# A nanobody against a Bdellovibrionales DUF222 protein

The target was a DUF222 domain-containing protein from Bdellovibrionales, and the sequence used may represent a single domain of it.

Target sequence: MNYQTTSCTLARLGSLSDSALLENTQTLVKQERELLTEILHHLKEIENRRLFSSLGYKSLFDYAVKHLQYSEDQAARRISAMKLLKELPEIEEKIELGSLTLANLSMA

Starting nanobody (VHH): QVQLVESGGGLVQAGGSLRLSCTASGYTSNINLMAWYRQAPGKERELVAAILMDGTTVYADSVKGRFTISRDNTKNTVSLQMDSLKPEDTAVYYCNALRFDPSAYELFDFWGQGTQVTVSS

Co-folded model of the target and the binder:
């Protein structure tokens, strides 16, 4: 484990100007959204190949929870978004820009 | 089991309007979204509109501004208001629901039987 990574991060953040800190935070959130759309594409391909079944899981949902360590709510939201993204590829930009979020997809 | 029943299809002239309805019955808890799809002859089925449980809506670009999806939670009914209809909108329209089944530990799609919409020029 690299304990210095956390300590170096805190020292680096403390030296940032207010504007740099705000800009960096927005950039990181944008990158997180881009990783999300990439995960959704990977889940769709895993479903297409039925790789969850080859790994011994009973469903894509089961794979997402037990293999990928998502909560049930996180898995349901991602699988729902994956299905919408397949049908409407134009929503990928909406997800990456934050105008359509996983908070809109929930399991009650 | 979720059962979906569509109604409201028919024949209409271009520029006209129709309102489709879909009523869900059976185990209607845990529905994550409801949607309308359509399939024209010789074409693949395509998503037209979806509505999430919090009321957020998503539309295909081809219908944006002309179609409105809405939900009546007290009746478990989703509706599609279709205005400014074009001959290109001619298709069988299907209601869809995506539901989590705790017993099966899986998300399932449920489909209605479809309702025909025909738009004449």
């Amino acid at each position: 484990m690299n304990y210095q990574t956390t300590s170096c991060t805190l020292a680096r953040l403390g030296s940032l100007s207010d504007s740099a800190l705000l800009e960096n935070t927005q950039t990181l959130v944008k990158q997180e959204r881009e990783l999300l759309t990439e995960i959704l594409h990977h889940l769709k391909e895993i479903e297409n190949r039925r790789l969850f079944s080859s790994l011994g899981y009973k469903s894509l949902f089961d794979y997402a929870v037990k293999h990928l360590q998502y909560s049930e709510d996180q898995a349901a939201r991602r699988i729902s978004a994956m299905k919408l993204l397949k049908e409407l590829p134009e929503i990928e930009e909406k997800i990456e820009l934050g105008s359509l979020t996983l908070a809109n997809l929930s399991m009650a | 089991q979720v059962q979906l029943v569509e109604s409201g299809g028919g024949l209409v002239q271009a520029g006209g309007s129709l309102r489709l309805s879909c009523t869900a019955s059976g185990y209607t808890s845990n529905i994550n979204l409801m949607a309308w799809y359509r399939q024209a002859p010789g074409k693949e089925r395509e998503l037209v509109a979806a509505i999430l449980m919090d009321g957020t809506t998503v539309y295909a670009d081809s219908v944006k501004g002309r179609f409105t999806i809405s939900r009546d939670n007290t009746k478990n009914t989703v509706s599609l208001q279709m205005d400014s209809l074009k001959p290109e909108d001619t298709a069988v329209y299907y209601c869809n629901a995506l539901r989590f089944d705790p017993s099966a530990y899986e998300l399932f799609d449920f489909w209605g039987q479809g309702t025909q919409v025909t738009v004449s020029s």

The site was largely helical, with hydrophobic target residues such as F61, I79, L84 and L88 set among charged ones such as D62, E72, K83 and E87. Residues are numbered sequentially along each chain, without an antibody numbering scheme.

Every structure here was predicted, and every verdict on binding was computed from those structures rather than measured. Each variant was made from the incumbent, the best design up to that point.

## CDR1 and CDR2 around target L84

Variant 1 carried L33F in CDR1 and was predicted to bind far worse than the starting design. Binder L33 had rested against target L84. With phenylalanine the nanobody could not be placed reliably, so there were no new contacts to inspect. The ring may have been a poor fit for the space leucine occupied.

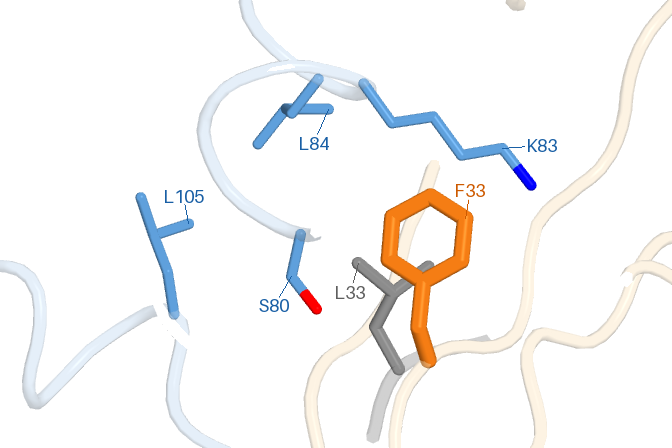
Binder mutation L33F, with the old side chain in gray, the new one in orange, and target S80, K83, L84 and L105 in blue. Here and below, any dashes link polar atoms that lie close in one sampled model; the description keeps to bonds found in a majority of the models.

Variant 2 made the same exchange in CDR2, L52F, and the predicted effect was positive. The leucine had touched target N104 and L105, whereas the ring lay against target R77, S80, L84 and L100. Nearby, binder D54 traded a hydrogen bond to target N104 for a salt bridge with R77, binder T56 shifted its packing from target N104 to L100, and binder A50 met target L84. The larger side chain seemed to reseat CDR2 against the helix. This variant became the incumbent.

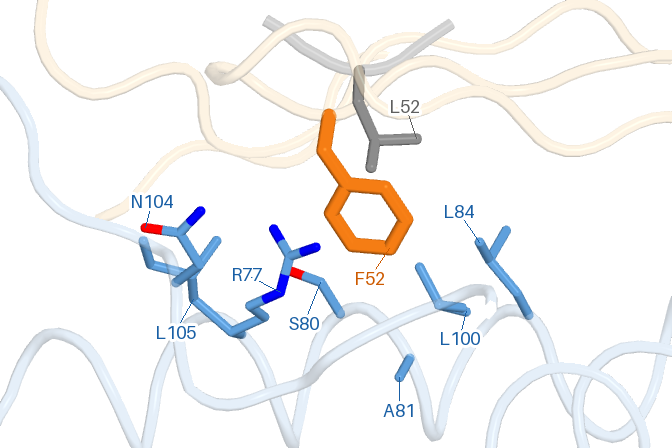
Binder mutation L52F among target R77, S80, L84, L100, N104 and L105.

In variant 3, M53T in CDR2 left predicted binding about the same. Neither side chain held a consistent contact with the target, and the gains and losses elsewhere apparently balanced. The incumbent kept M53.

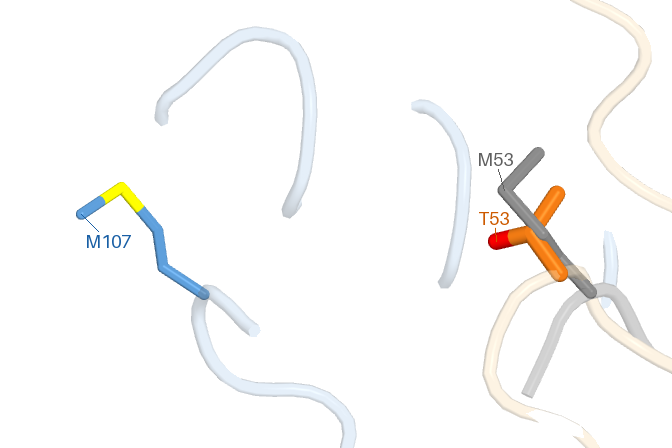
Binder mutation M53T, shown with target M107.

## CDR3 beside target D62 and E72

Variant 4, Y105N in CDR3, was predicted to bind more weakly. The tyrosine had lain against target F61, D62 and E72, with a hydrogen bond to E72. Asparagine kept the backbone hydrogen bond to target S59, still touched F61 and D62, and added a hydrogen bond to D62, but it no longer reached E72. Its shorter reach was a plausible cause, and the mutation was dropped.

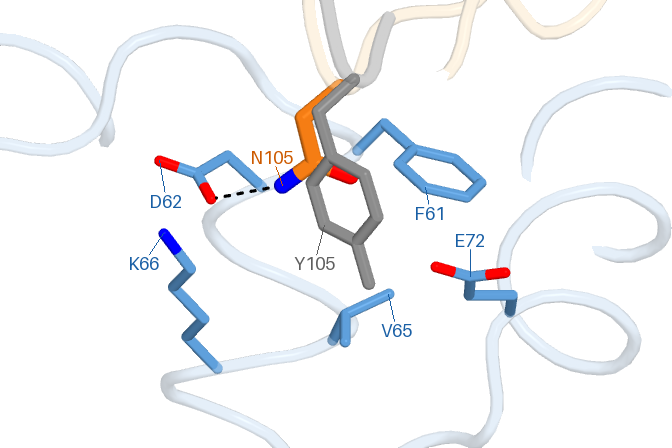
Binder mutation Y105N beside target F61, D62, V65, K66 and E72.

## The CDR1 and CDR2 face, from target R77 to L100

Variant 5 introduced L33K and was less likely to bind, by the model. In the incumbent, binder L33 sat on target S80 and L84; the lysine variant had no dependable pose. Placing a charge against the target's leucine was probably costly, and L33 stayed.

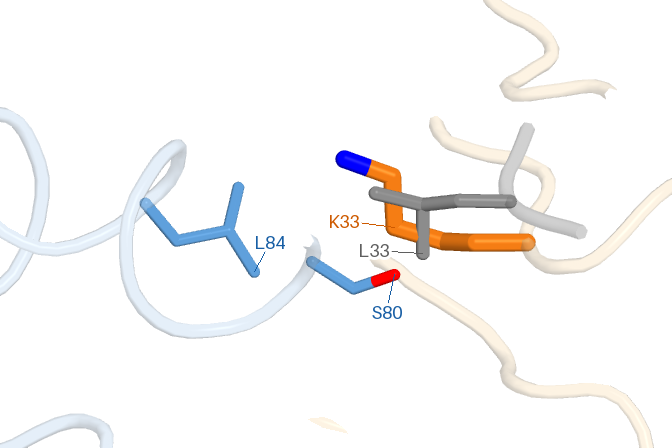
Binder mutation L33K next to target S80 and L84.

Variant 6 combined L33V in CDR1 with A50S, D54Q and T56Q in CDR2, and the predicted effect was strongly negative. The original residues had supplied packing against target S80, L84 and L100, along with the salt bridge to R77. Glutamine at binder position 54 could not preserve that charge pair, but without a trustworthy complex or separate tests, no single mutation could be blamed. The set was discarded.

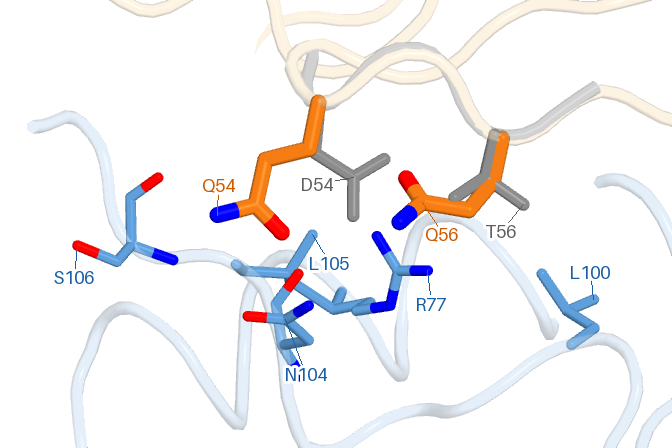
Binder mutations T56Q and D54Q, laid onto the incumbent's pose near target R77, L100, N104 and L105.

Variant 7 brought N30A in CDR1 together with D54W, V58T and Y59K in CDR2, a set predicted to diminish binding greatly. Binder N30 had made no lasting contact, and Y59 had only grazed the target. Binder D54, however, had paired with target R77, and V58 had nestled against target L88, I91 and K94. Losing the charge pair and adding a hydroxyl to a mostly nonpolar contact were reasonable suspects, although the pose was too uncertain to check. The incumbent stood.

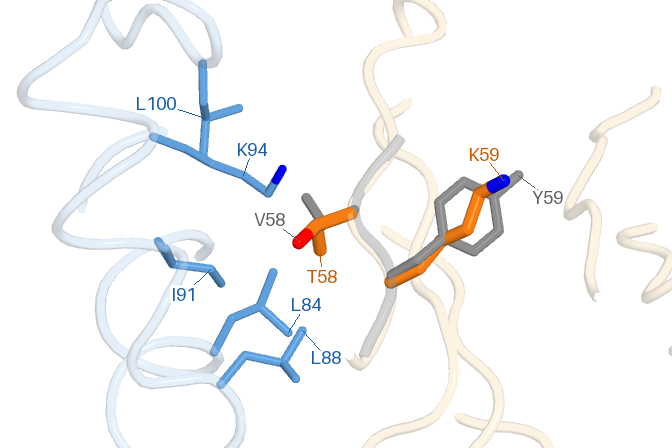
Binder mutations V58T and Y59K, superimposed on the incumbent's pose with target L84, L88, I91, K94 and L100.

With L33I alone, variant 8 was predicted to bind far more weakly. No reliable pose remained to compare with leucine's contacts at target S80 and L84. Isoleucine matches leucine in size and is similarly hydrophobic, but it branches closer to the backbone. Together with the other replacements here, this suggested that the position depended on leucine's particular shape, and L33 was retained.

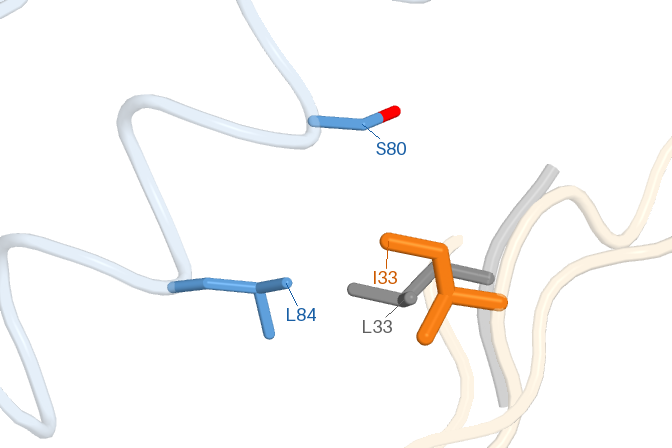
Binder mutation L33I facing target S80 and L84.

Variant 9 paired A50I with T56L in CDR2 and was much less likely to bind, by the model. Binder A50 had touched target L84, and T56 had touched target L100. The model found no convincing placement for the variant. Added bulk may have crowded this face, though the two mutations were not separated, and neither was kept.

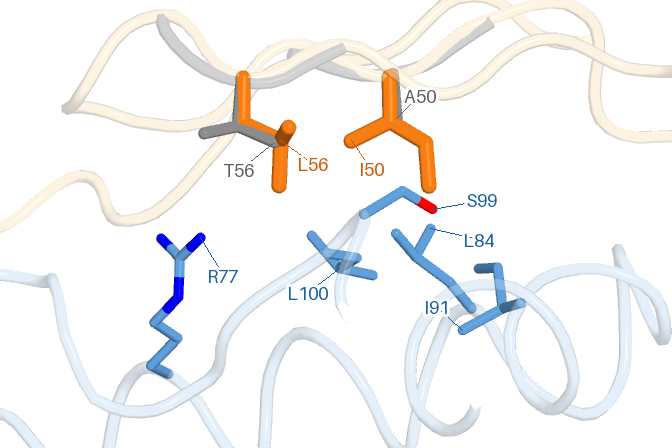
Binder mutations T56L and A50I, laid onto the incumbent's pose beside target R77, L84, I91 and L100.

For variant 10, F52W with D54L in CDR2, the predicted effect was large and negative. The pair enlarged the ring that had fitted among target R77, S80, L84 and L100, and removed the charged partner of R77. Either could have mattered, and the unresolved pose did not distinguish them. The incumbent was unchanged.

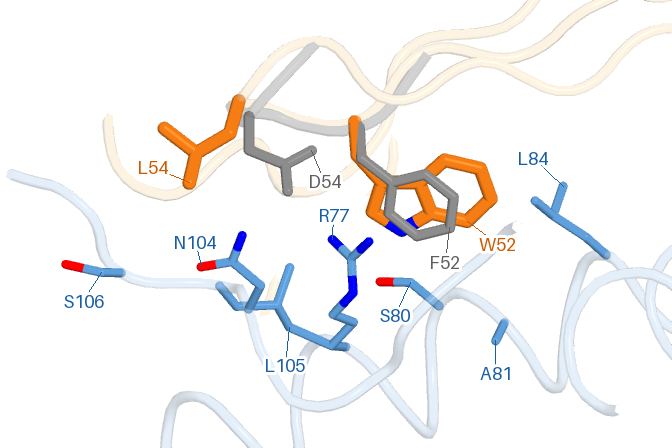
Binder mutations F52W and D54L, overlaid on the incumbent's pose with target R77, S80, L84 and L105.

## CDR3 around target F61

Variant 11, Y105V, was predicted to bind far worse and was set aside. It gave no credible complex. Valine is short and nonpolar, so it could neither replace tyrosine's hydrogen bond to target E72 nor offer the one asparagine had made to D62. That might explain why it fared worse than asparagine.

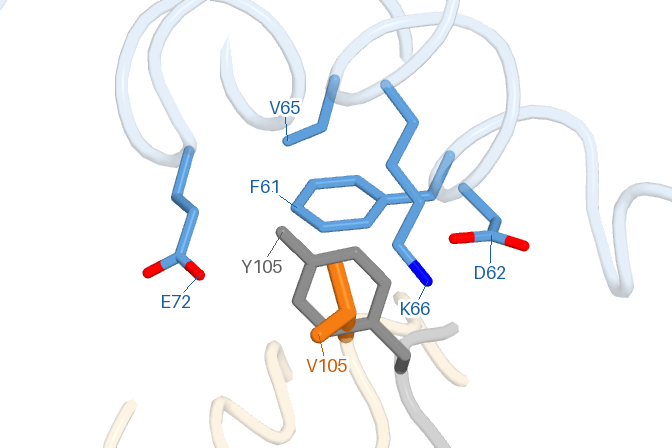
Binder mutation Y105V near target F61, D62, K66 and E72.

Variant 12 carried F100L in CDR3, and its predicted effect was roughly neutral. Leucine leaned on target F61 as phenylalanine had, suggesting that this contact did not require an aromatic ring. The incumbent retained F100.

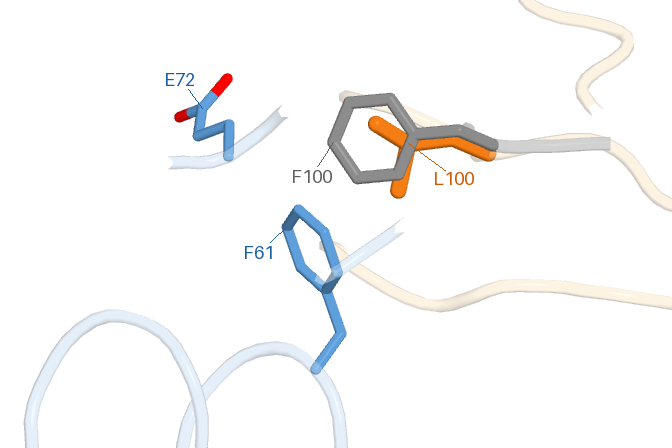
Binder mutation F100L with target F61 and E72.

At the same position, F100N in variant 13 was predicted to diminish binding sharply. The nanobody could no longer be positioned with confidence. Since leucine had been tolerated, the likely problem was a small polar amide facing the ring of target F61. The mutation was not kept.

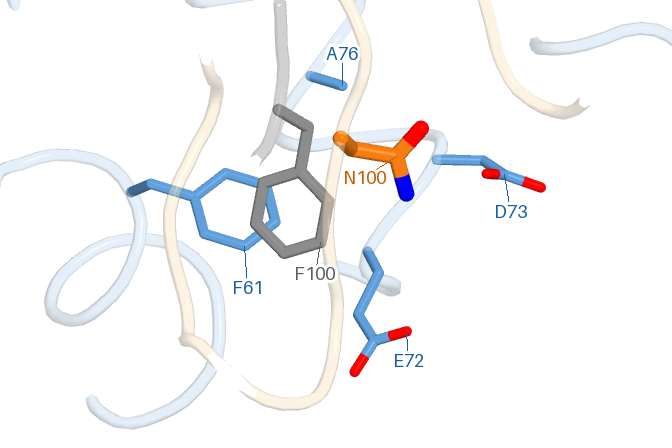
Binder mutation F100N with target F61, E72, D73 and A76.

Variant 14, L107M in CDR3, was predicted to bind more tightly. Methionine preserved leucine's contacts with target F61 and I79 and also reached A76. Its longer, flexible chain probably followed this nonpolar patch more closely. The new incumbent carried L52F and L107M.

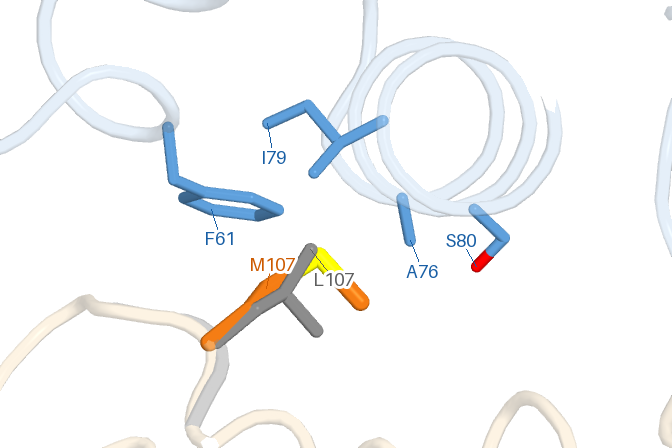
Binder mutation L107M against target F61, A76, I79 and S80.

## The polar rim and neighboring packing

Variant 15 joined N32Y in CDR1 to T56Q in CDR2, and the pair was predicted to boost binding. Binder N32 had only brushed target A76 and S80, whereas tyrosine lay against A76 and R77 and formed a hydrogen bond to D73. Binder T56 had been marginal in this incumbent, whereas glutamine met target L100 and bonded to the backbone of T101. Longer side chains apparently made better use of both positions, although binder F52 lost its contact with target R77 and binder D61 lost a backbone hydrogen bond to target E90. The credit could not be divided, and both mutations entered the incumbent.

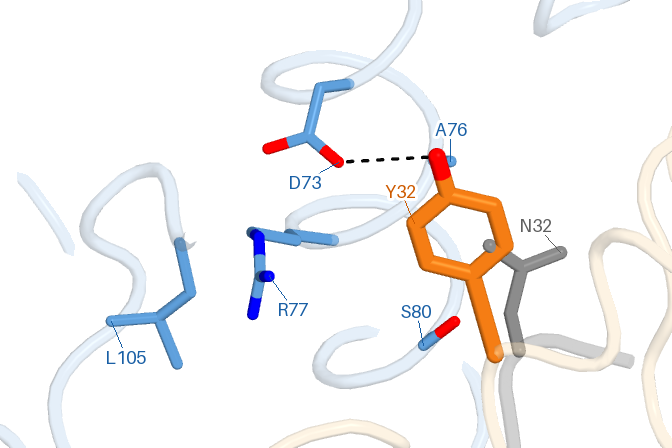
Binder mutation N32Y alongside target D73, A76, R77 and S80.

Variant 16 combined Y32R in CDR1 with R99D, Y105R and M107F in CDR3, and it was far less likely to bind, by the model. Binder R32 formed a salt bridge with target D73 but gave up tyrosine's packing on A76 and R77. Binder R105 paired with target D62 and E72 while approaching the like charge of K66. Binder F107 lacked methionine's contact with target F61, and position 99 made no stable contact before or after. Lost packing may have outweighed the new salt bridges, but the cause was not isolated. The incumbent stayed.

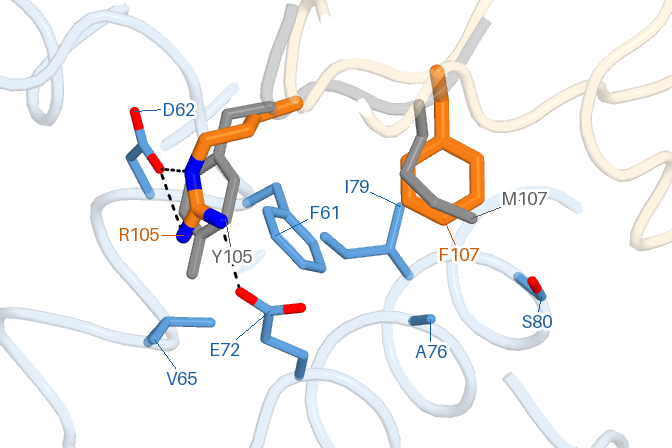
Binder mutations Y105R and M107F among target F61, D62, E72, A76 and I79.

Variant 17 combined F52L in CDR2 with F100L, P102R and Y105R in CDR3, and it was predicted to bind better. Binder P102 had held no steady contact, but arginine formed a salt bridge with target E72. Binder R105 replaced tyrosine's hydrogen bond to target E72 with salt bridges to D62 and E72, keeping the backbone bond to S59 and again lying near K66. Binder L100 maintained the contact with target F61, and binder A104 gained a backbone hydrogen bond to target K58. The restored binder L52 touched only target L84, giving up S80 and L100. Charge pairing plausibly outweighed that loss, though no mutation could be credited alone. All four were carried forward.

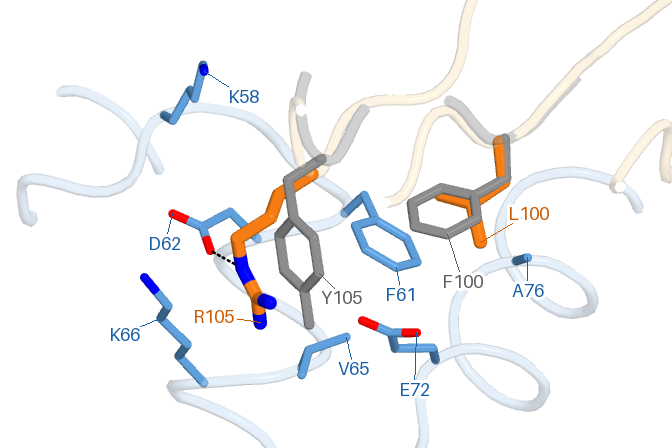
Binder mutations Y105R and F100L among target K58, F61, D62, K66 and E72.

## The whole interface

Variant 17 was the best design overall, predicted to bind far better than the start and modelled with a confident interface. It differed from the start by N32Y, T56Q, F100L, P102R, Y105R and L107M.

Final nanobody: QVQLVESGGGLVQAGGSLRLSCTASGYTSNIYLMAWYRQAPGKERELVAAILMDGQTVYADSVKGRFTISRDNTKNTVSLQMDSLKPEDTAVYYCNALRLDRSAREMFDFWGQGTQVTVSS

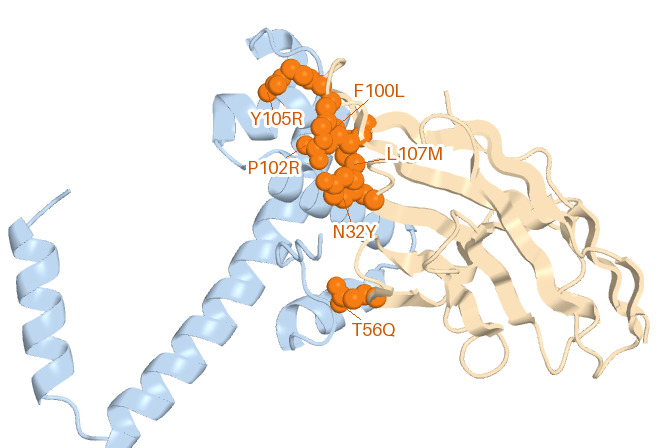
The final complex, with the target in pale blue, the binder in pale orange, and side chains that differ from the start as orange spheres.

The predictions favored closely fitted hydrophobic side chains around target L84 and L88, supplied by binder L33, L47, L52 and V58. Position 33 tolerated none of the replacements tried. At 52, phenylalanine beat leucine as a single change, although leucine served in the best combination. Around target F61, the model favored leucine or phenylalanine at binder position 100 and methionine at 107.

At the rim, the favored design used long side chains capable of polar bonds: binder Y32 toward target D73, Q56 toward the target T101 backbone, and R102 and R105 toward the acidic patch of target D62 and E72. These were supported only in combinations, and Q56 and R105 also appeared in poor variants. Binder D54 and D109 paired with target R77 and K83, respectively.

The predictions argued against reshaping binder L33, putting a small polar residue at 100, or shortening the side chain at 105. More tentatively, they disfavored combinations that replaced A50, removed the charge of D54, or gave up the packing of Y32 and M107.